Designing a minibinder against a Tox-PL-2 domain-containing protein

The target is a Tox-PL-2 domain-containing protein from the Cyanobacteriota/Melainabacteria group.

Target sequence: MNFNTINGGLSCPFCKEKIVSGVGFQYGTIDNRQYAVGDEIDWTGTPCRPSKKPAEDLVKTVGYFNCDNVRCSSWQDCYPDIQTALVTIEKNKIKSLEIYSGPELERQYQIIEPGSLAEL

Starting binder sequence: MKELLEIFKKREISYREYLILLSELLRFLKKRGYSLDDIAEIFDKIRKMNEQDEKFNYVERVIA

Predicted starting complex, target first:
């Protein structure tokens, strides 16, 4: 699968249960790599997709997840039942995950900061 | 469901495509009368598998 995964560090905003299955994102060498909050991003090896490390120390991008709780109302209120997480990376380490509540994004896996919006 | 799985089996899928597959699987299983407890167990098994082919082979058996 052509993504990386961050495990832990996020709870569902609807049912408050921990997200155990993880957040899929496209940062670092994209090759089914597993991360936790606090881990350094690995840029070595052969990617499934082109990936270029930004020069900046602070990077914000998005990842995607479902709620692990099949009883959660999010399975009825979101279509497809996909939610968006904000991934904050500082000095090439995963600093935090949080629920993305900003404006509608123009691209999947968009880098928000240093943003494509800052470059427009 | 079966058509979506056959399309996805032909290539490496994105995480969003994987989440779409899980969404469609949940709807399929509900329509077949599976309890939410049974669906949760099926999803847990899928999530514990590491390889796309392993996950898809299991899903194919479940929806058969």
């Amino acid at each position: 699968m052509n993504f990386n995964t961050i495990n832990g560090g996020l709870s569902c905003p609807f049912c408050k249960e921990k997200i155990v299955s993880g957040v899929g994102f496209q940062y670092g060498t994209i090759d089914n790599r597993q991360y936790a909050v606090g881990d350094e991003i690995d840029w070595t090896g052969t990617p499934c997709r082109p990936s270029k490390k930004p020069a900046e120390d602070l990077v914000k991008t998005v990842g995607y997840f479902n709620c692990d709780n099949v009883r959660c109302s999010s399975w009825q209120d979101c279509y497809p039942d996909i939610q968006t997480a904000l991934v904050t990376i500082e000095k090439n380490k995963i600093k935090s995950l949080e629920i993305y509540s900003g404006p509608e994004l123009e691209r999947q896996y968009q880098i928000i900061e240093p943003g494509s919006l800052a470059e427009l | 469901m079966k058509e979506l799985l056959e399309i996805f089996k032909k290539r490496e899928i994105s995480y969003r495509e994987y989440l779409i597959l899980l969404s469609e699987l949940l709807r399929f299983l509900k329509k077949r009368g599976y309890s939410l407890d049974d669906i949760a167990e099926i999803f847990d098994k899928i999530r514990k598998m590491n390889e796309q082919d392993e996950k898809f082979n299991y899903v194919e058996r479940v929806i058969a």

Every structure and binding outcome described here is computed rather than measured.

1. Q: Is binding to the target preserved, improved, or reduced with lysine in place of Arg27, in the binder's second helix? A: Preserved, by prediction. Arginine has no lasting contact with the target and lysine only grazes target Asp77, so exchanging these positive side chains seems to matter little. Binder Arg47 also stops packing against target Asp68, at no evident cost. The starting design remains the running best.

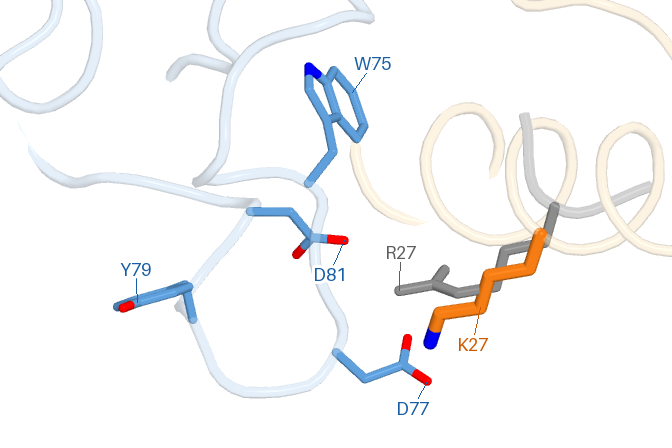
Lysine (orange) in place of Arg27 (gray), with target Trp75, Asp77, Tyr79 and Asp81 in blue. Each close-up shows one of several predicted models, with close polar atoms joined by dashes; some don't hold up in repeat predictions, and the text doesn't count them.

2. Q: Does binding survive intact with glutamine in place of Tyr15, in the binder's second helix? A: No, it is predicted to weaken. The tyrosine lies against target Phe3, Gly24 and Tyr64 and hydrogen-bonds to the backbone of target Gly22. The new design cannot be placed reliably on the target, but glutamine probably lacks the broad surface this site needs. Tyr15 stays.

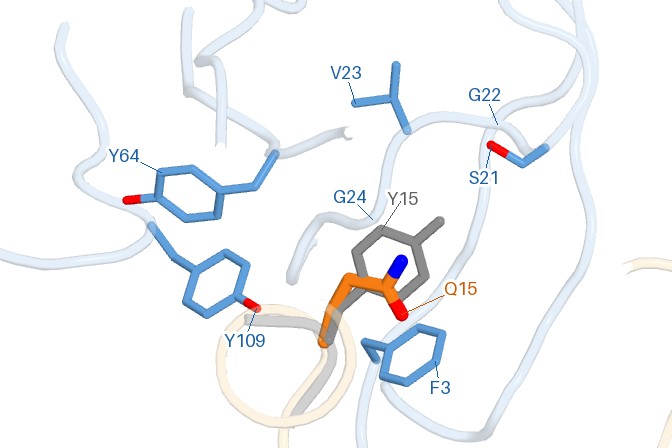
Glutamine in place of Tyr15, overlaid on the earlier pose, with target Phe3, Gly22, Gly24 and Tyr64.

3. Q: Does glutamate in place of binder Tyr15 undermine what the running best already does well? A: Yes, it undermines predicted binding. Again the bound arrangement is uncertain. Since neutral glutamine and charged glutamate both fall short, losing the ring and its hydroxyl is a likelier cause than charge alone. The change is dropped.

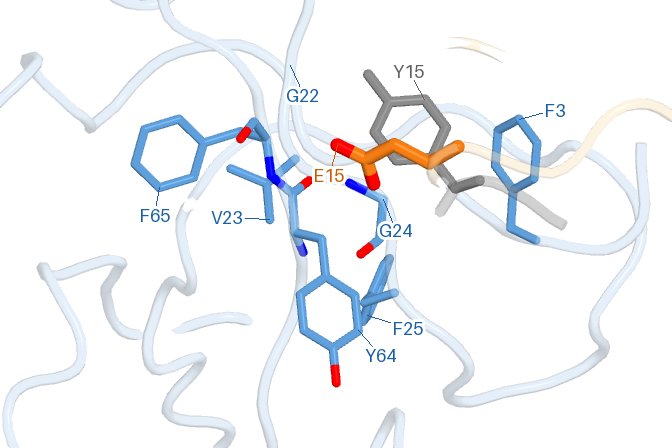
Glutamate in place of Tyr15, overlaid on the earlier pose, with target Phe3, Gly22, Gly24 and Tyr64.

4. Q: Would the binder bind better or worse with valine in place of Ala40, in its third helix? A: Worse, according to the prediction. Alanine just brushes target Val70, and the valine design has no dependable bound structure to explain the loss. One possibility is that valine, which branches close to the backbone, suits this helix poorly. Ala40 stays.

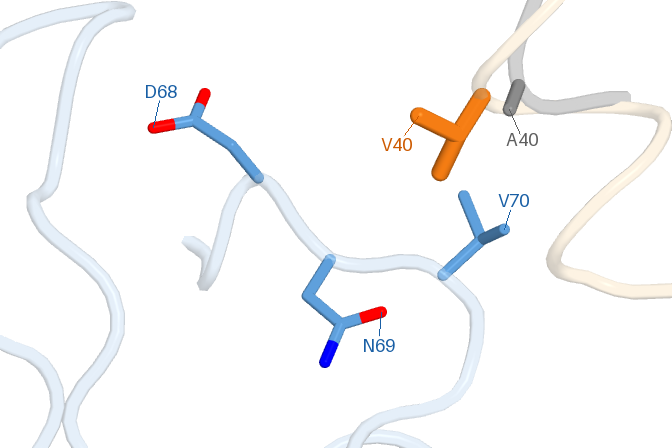
Valine in place of Ala40, overlaid on the earlier pose, with target Asp68, Asn69 and Val70.

5. Q: How would you characterise the impact on the bound state of tyrosine in place of Leu26, in the binder's second helix? A: The modelled bound state is stabilised. Tyrosine keeps leucine's contact with target Trp75 and adds hydrogen bonds to target Gln76 and the backbone of target Val70. An aromatic ring may suit the flat tryptophan better, though this design alone cannot separate ring from hydroxyl. Binder Arg47 loses its packing on target Asp68 and its hydrogen bond to that residue's backbone. The Tyr26 design becomes the running best.

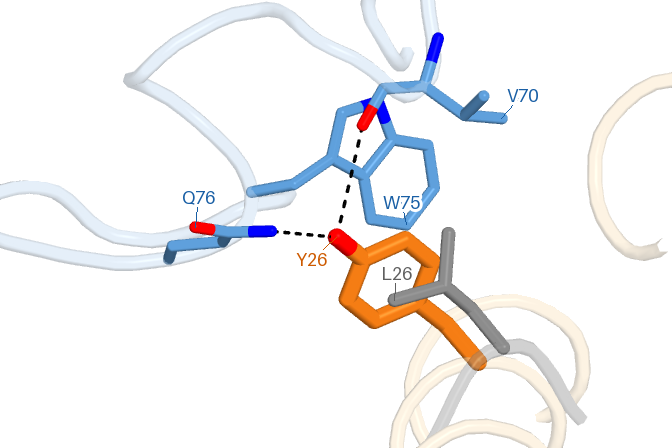
Tyrosine in place of Leu26, with target Val70, Trp75 and Gln76.

6. Q: Is binding preserved, improved, or reduced with serine in place of Asn57, in the binder's fourth helix? A: It is expected to be preserved. Neither side chain makes a sustained contact with the target, which probably explains the indifference. The running best keeps Asn57.

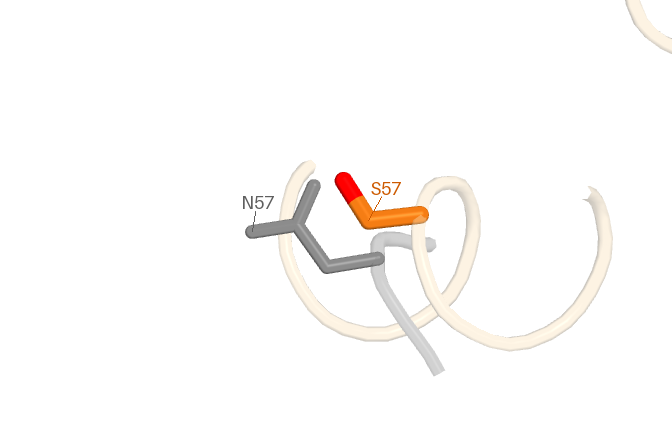
Serine in place of Asn57, with no target residue near enough to show.

7. Q: Does binding survive intact with phenylalanine in place of Tyr26, in the binder's second helix? A: Yes, it is predicted to stay intact. Removing the hydroxyl removes the hydrogen bonds to target Val70 and Gln76, while the ring still rests on target Trp75. This suggests that the earlier gain over leucine comes mainly from aromatic packing. With no advantage to switching, Tyr26 stays.

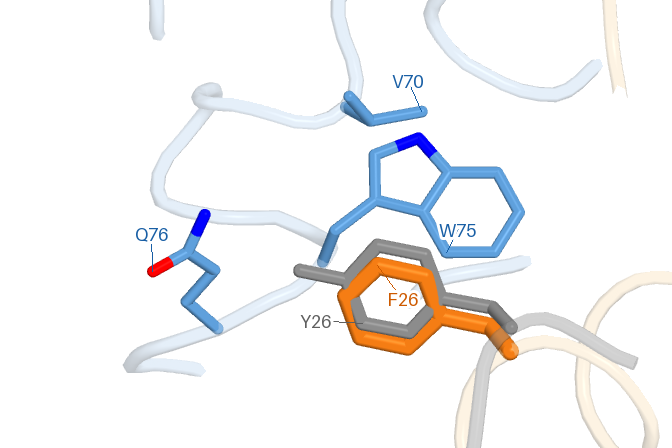
Phenylalanine in place of Tyr26, with target Val70, Trp75 and Gln76.

8. Q: Does aspartate in place of Asn50, in the loop before the binder's fourth helix, undermine the running best? A: No, predicted binding keeps pace. Both residues only skim target Asn32. They are nearly the same shape, and the added negative charge appears harmless here. Asn50 is retained.

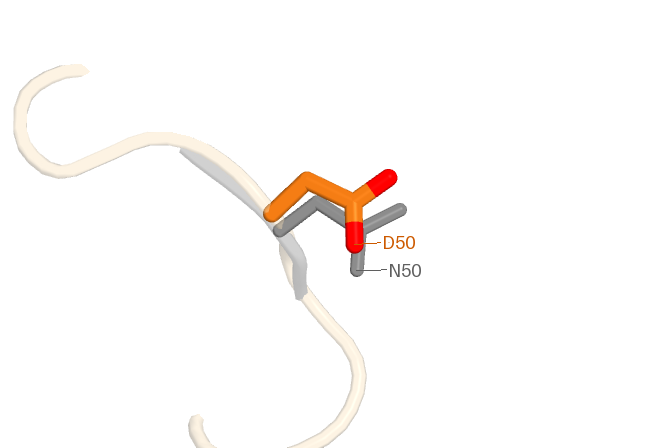
Aspartate in place of Asn50, with no target residue near enough to show.

9. Q: Would the binder bind better or worse with alanine in place of Glu12, in the loop before its second helix? A: Neither; computed binding is similar. Glutamate leans on target Met1, whereas alanine hardly reaches target Met1 and Asn2. The long acidic side chain therefore seems dispensable, but the change brings no gain and is not carried forward.

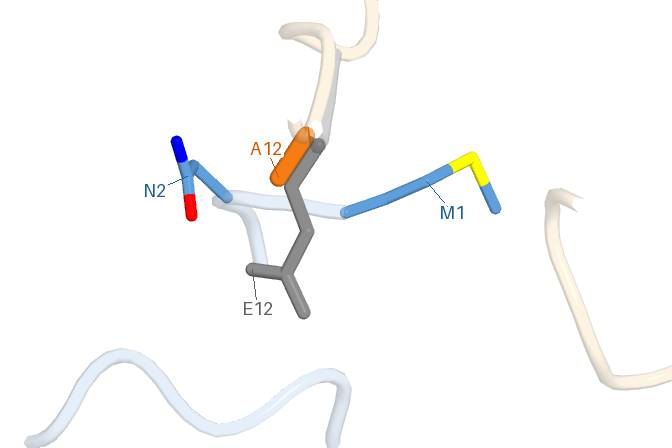
Alanine in place of Glu12, with target Met1 and Asn2.

10. Q: How is the bound state affected by tyrosine in place of Arg16, in the binder's second helix? A: It is predicted to be stabilised. Both residues sit against target Tyr64, Ile82 and Gln108 and hydrogen-bond through their backbone to target Tyr109. With the partners unchanged, a plausible reading is that a rigid, uncharged ring fits this largely nonpolar patch better than flexible, charged arginine. Elsewhere, binder Arg47 regains its hydrogen bond to the backbone of target Asp68, and binder Ile20 loses its packing against target Ile82. Tyr16 joins Tyr26 in the running best.

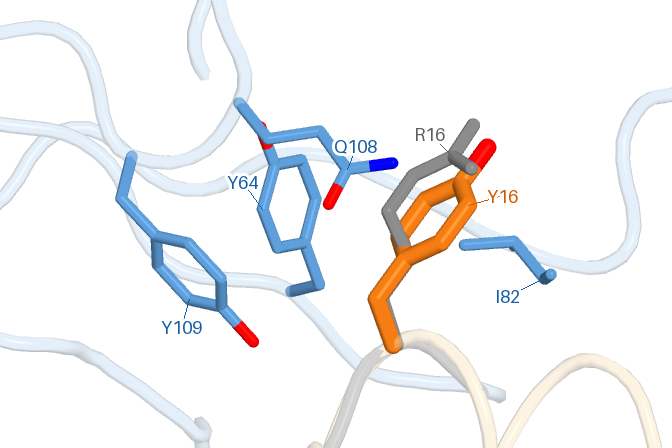
Tyrosine in place of Arg16, with target Tyr64, Ile82, Gln108 and Tyr109.

11. Q: Is binding preserved, improved, or reduced with lysine in place of Asp53, in the binder's fourth helix? A: Preserved, as modelled. Neither residue engages the target consistently, presumably why even a charge reversal has so little effect. Asp53 stays.

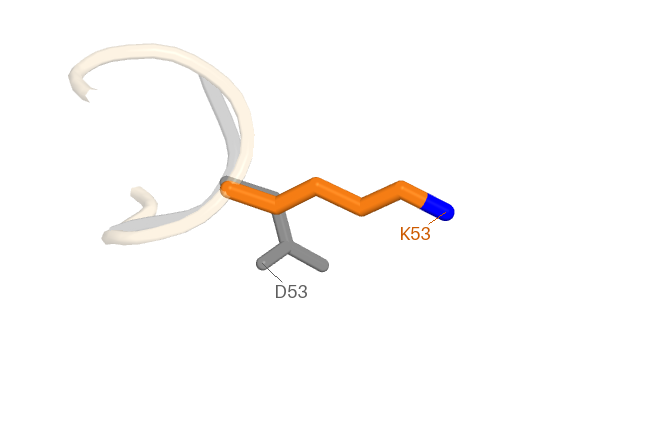
Lysine in place of Asp53, with no target residue near enough to show.

12. Q: Does binding survive intact with aspartate in place of Ser14, in the loop before the binder's second helix? A: Yes, and it is predicted to improve greatly. Serine makes only glancing contact with target Asn2, Phe3 and Tyr109, while aspartate presses against that tyrosine and hydrogen-bonds to it. The carboxylate reaches farther and is a strong hydrogen-bond acceptor, which likely secures this end of the helix. Binder Arg47 again loses its hydrogen bond to the backbone of target Asp68, so that bond seems nonessential. Asp14 enters the running best.

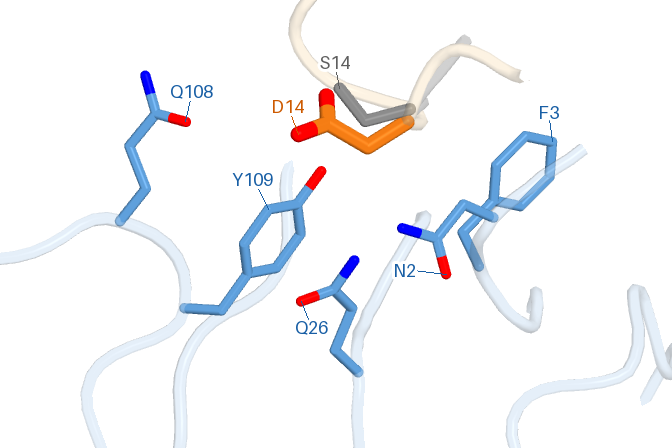
Aspartate in place of Ser14, with target Asn2, Phe3 and Tyr109.

13. Q: Does threonine in place of Asn50, in the loop before the binder's fourth helix, undermine the running best? A: Yes, it severely undermines predicted binding. No trustworthy bound arrangement emerges, and asparagine's faint contact with target Asn32 does not explain so large a loss. Since aspartate is tolerated, the loop may need a conformation that asparagine and aspartate adopt more readily than branched threonine. Asn50 stays.

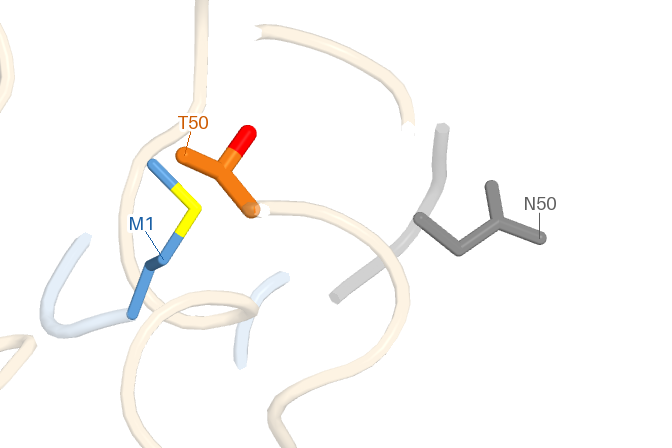
Threonine in place of Asn50, overlaid on the earlier pose, with target Met1.

14. Q: Would the binder bind better or worse with aspartate in place of Ala40, in its third helix? A: Neither; binding is expected to be similar. Aspartate settles against target Val70, which alanine scarcely meets, yet the closer contact brings no gain. There is evidently room for more than alanine, so valine's trouble may lie in its shape. Ala40 is retained.

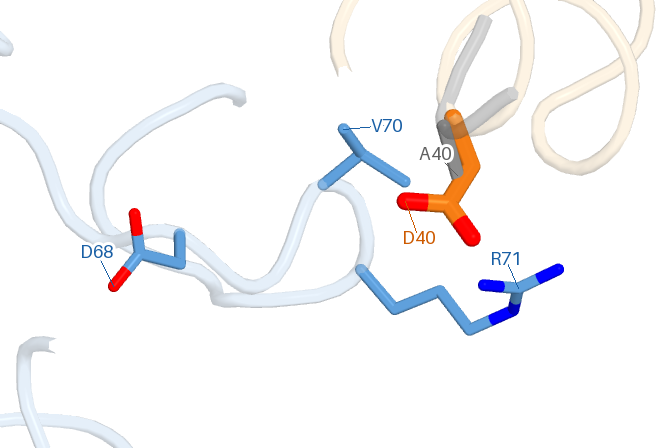
Aspartate in place of Ala40, with target Asp68, Val70 and Arg71.

15. Q: How would you characterise the impact of asparagine in place of Tyr16, in the binder's second helix? A: The modelled bound state is strongly destabilised. Asparagine keeps the contact with target Tyr64 and the backbone hydrogen bond to target Tyr109, but no longer covers target Ile82 and Gln108. Binder Tyr15 also loses its packing against target Thr5. Arginine and tyrosine both span the patch, so asparagine is probably too short. Tyr16 stays.

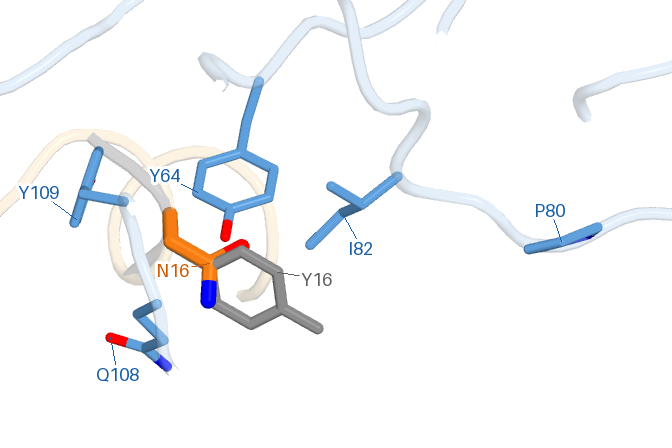
Asparagine in place of Tyr16, with target Tyr64, Ile82, Gln108 and Tyr109.

16. Q: Is binding preserved, improved, or reduced with alanine in place of Leu19, in the binder's second helix? A: Sharply reduced, by prediction. Leucine nestles among target Tyr64, Phe65, Asn66 and Ile82, whereas alanine meets target Pro80 and Ile82. Binder Tyr15 leaves target Thr5 for target Phe65 and a hydrogen bond to the backbone of target Asn66. Binder Ile13 gains contact with target Met1, but binder Asp14 loses both its packing and its hydrogen bond with target Tyr109. Leucine's nonpolar bulk thus appears to keep its neighbours in position, and it stays.

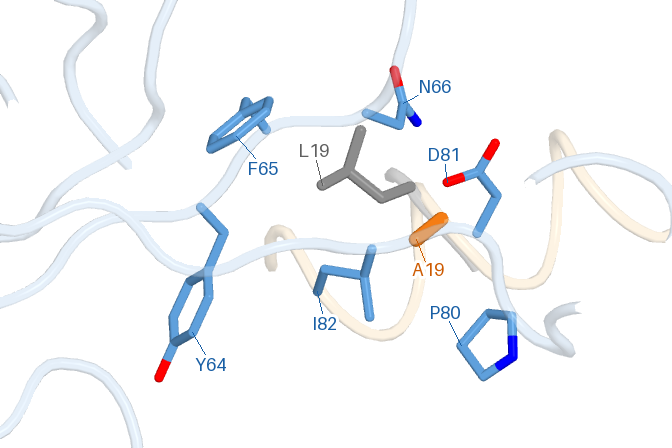
Alanine in place of Leu19, with target Tyr64, Phe65, Asn66, Pro80 and Ile82.

17. Q: Does binding survive intact with phenylalanine in place of Leu36, in the binder's third helix? A: Yes, computed binding is intact. The ring keeps leucine's contact with target Arg71 and also reaches target Val70, against which binder Tyr26 now packs as well. As at position 40, extra contact with this valine seems to add little. Leu36 is retained.

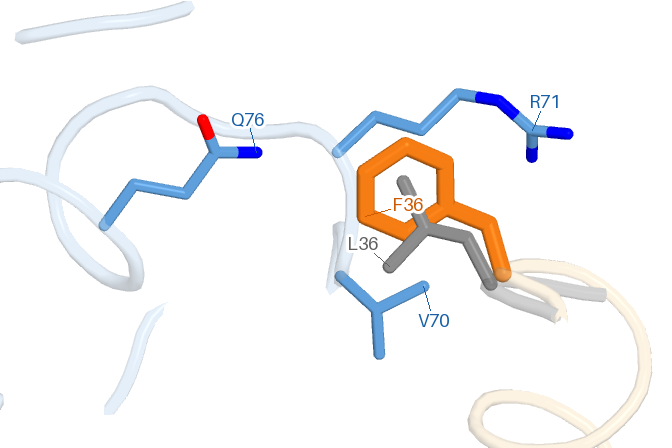
Phenylalanine in place of Leu36, with target Val70, Arg71 and Gln76.

18. Q: Does methionine in place of Ile13, in the loop before the binder's second helix, undermine the running best? A: Yes, predicted binding weakens. Both residues form the same backbone-to-backbone hydrogen bond with target Asn2, so the contacts do not explain the difference. Isoleucine may steady the loop better than flexible methionine. Ile13 stays.

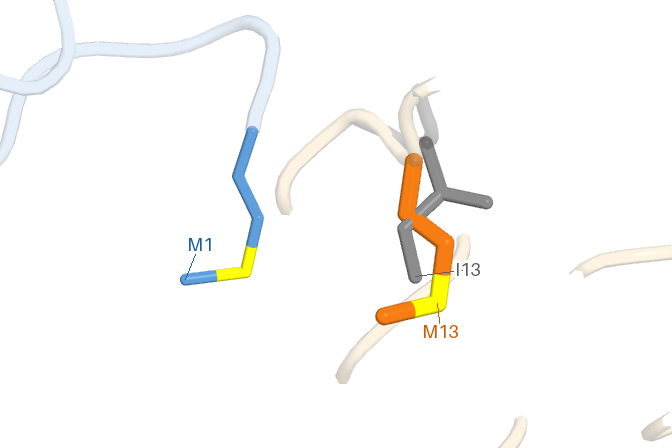
Methionine in place of Ile13, with target Met1.

The best design overall carries aspartate in place of Ser14, tyrosine in place of Arg16 and tyrosine in place of Leu26, and is predicted to bind far better than the start.

Final binder sequence: MKELLEIFKKREIDYYEYLILLSELYRFLKKRGYSLDDIAEIFDKIRKMNEQDEKFNYVERVIA

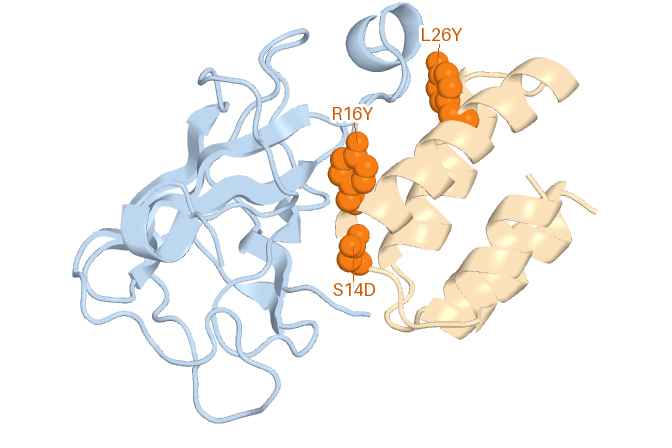
The final complex, with the target pale blue, the binder pale orange and the changed side chains Asp14, Tyr16 and Tyr26 as orange spheres.

The predictions favor an interface built around the binder's second helix and the loop leading into it. They prefer isoleucine at binder position 13, aspartate at 14 to hydrogen-bond with target Tyr109, and tyrosine at 15 against target Phe3, Thr5, Gly24 and Tyr64. Position 16 does best with a large aromatic side chain spanning target Tyr64, Ile82 and Gln108, position 19 with leucine's nonpolar bulk, and position 26 with tyrosine or phenylalanine against target Trp75. Modelled salt bridges join binder Asp37 to target Arg71 and binder Arg47 to target Asp68, though their importance is untested.

The predictions argue against glutamine or glutamate at binder position 15, short side chains at 16 or 19, methionine at 13, valine at 40 and threonine at 50. The last two show that a residue can matter even when it has little contact with the target.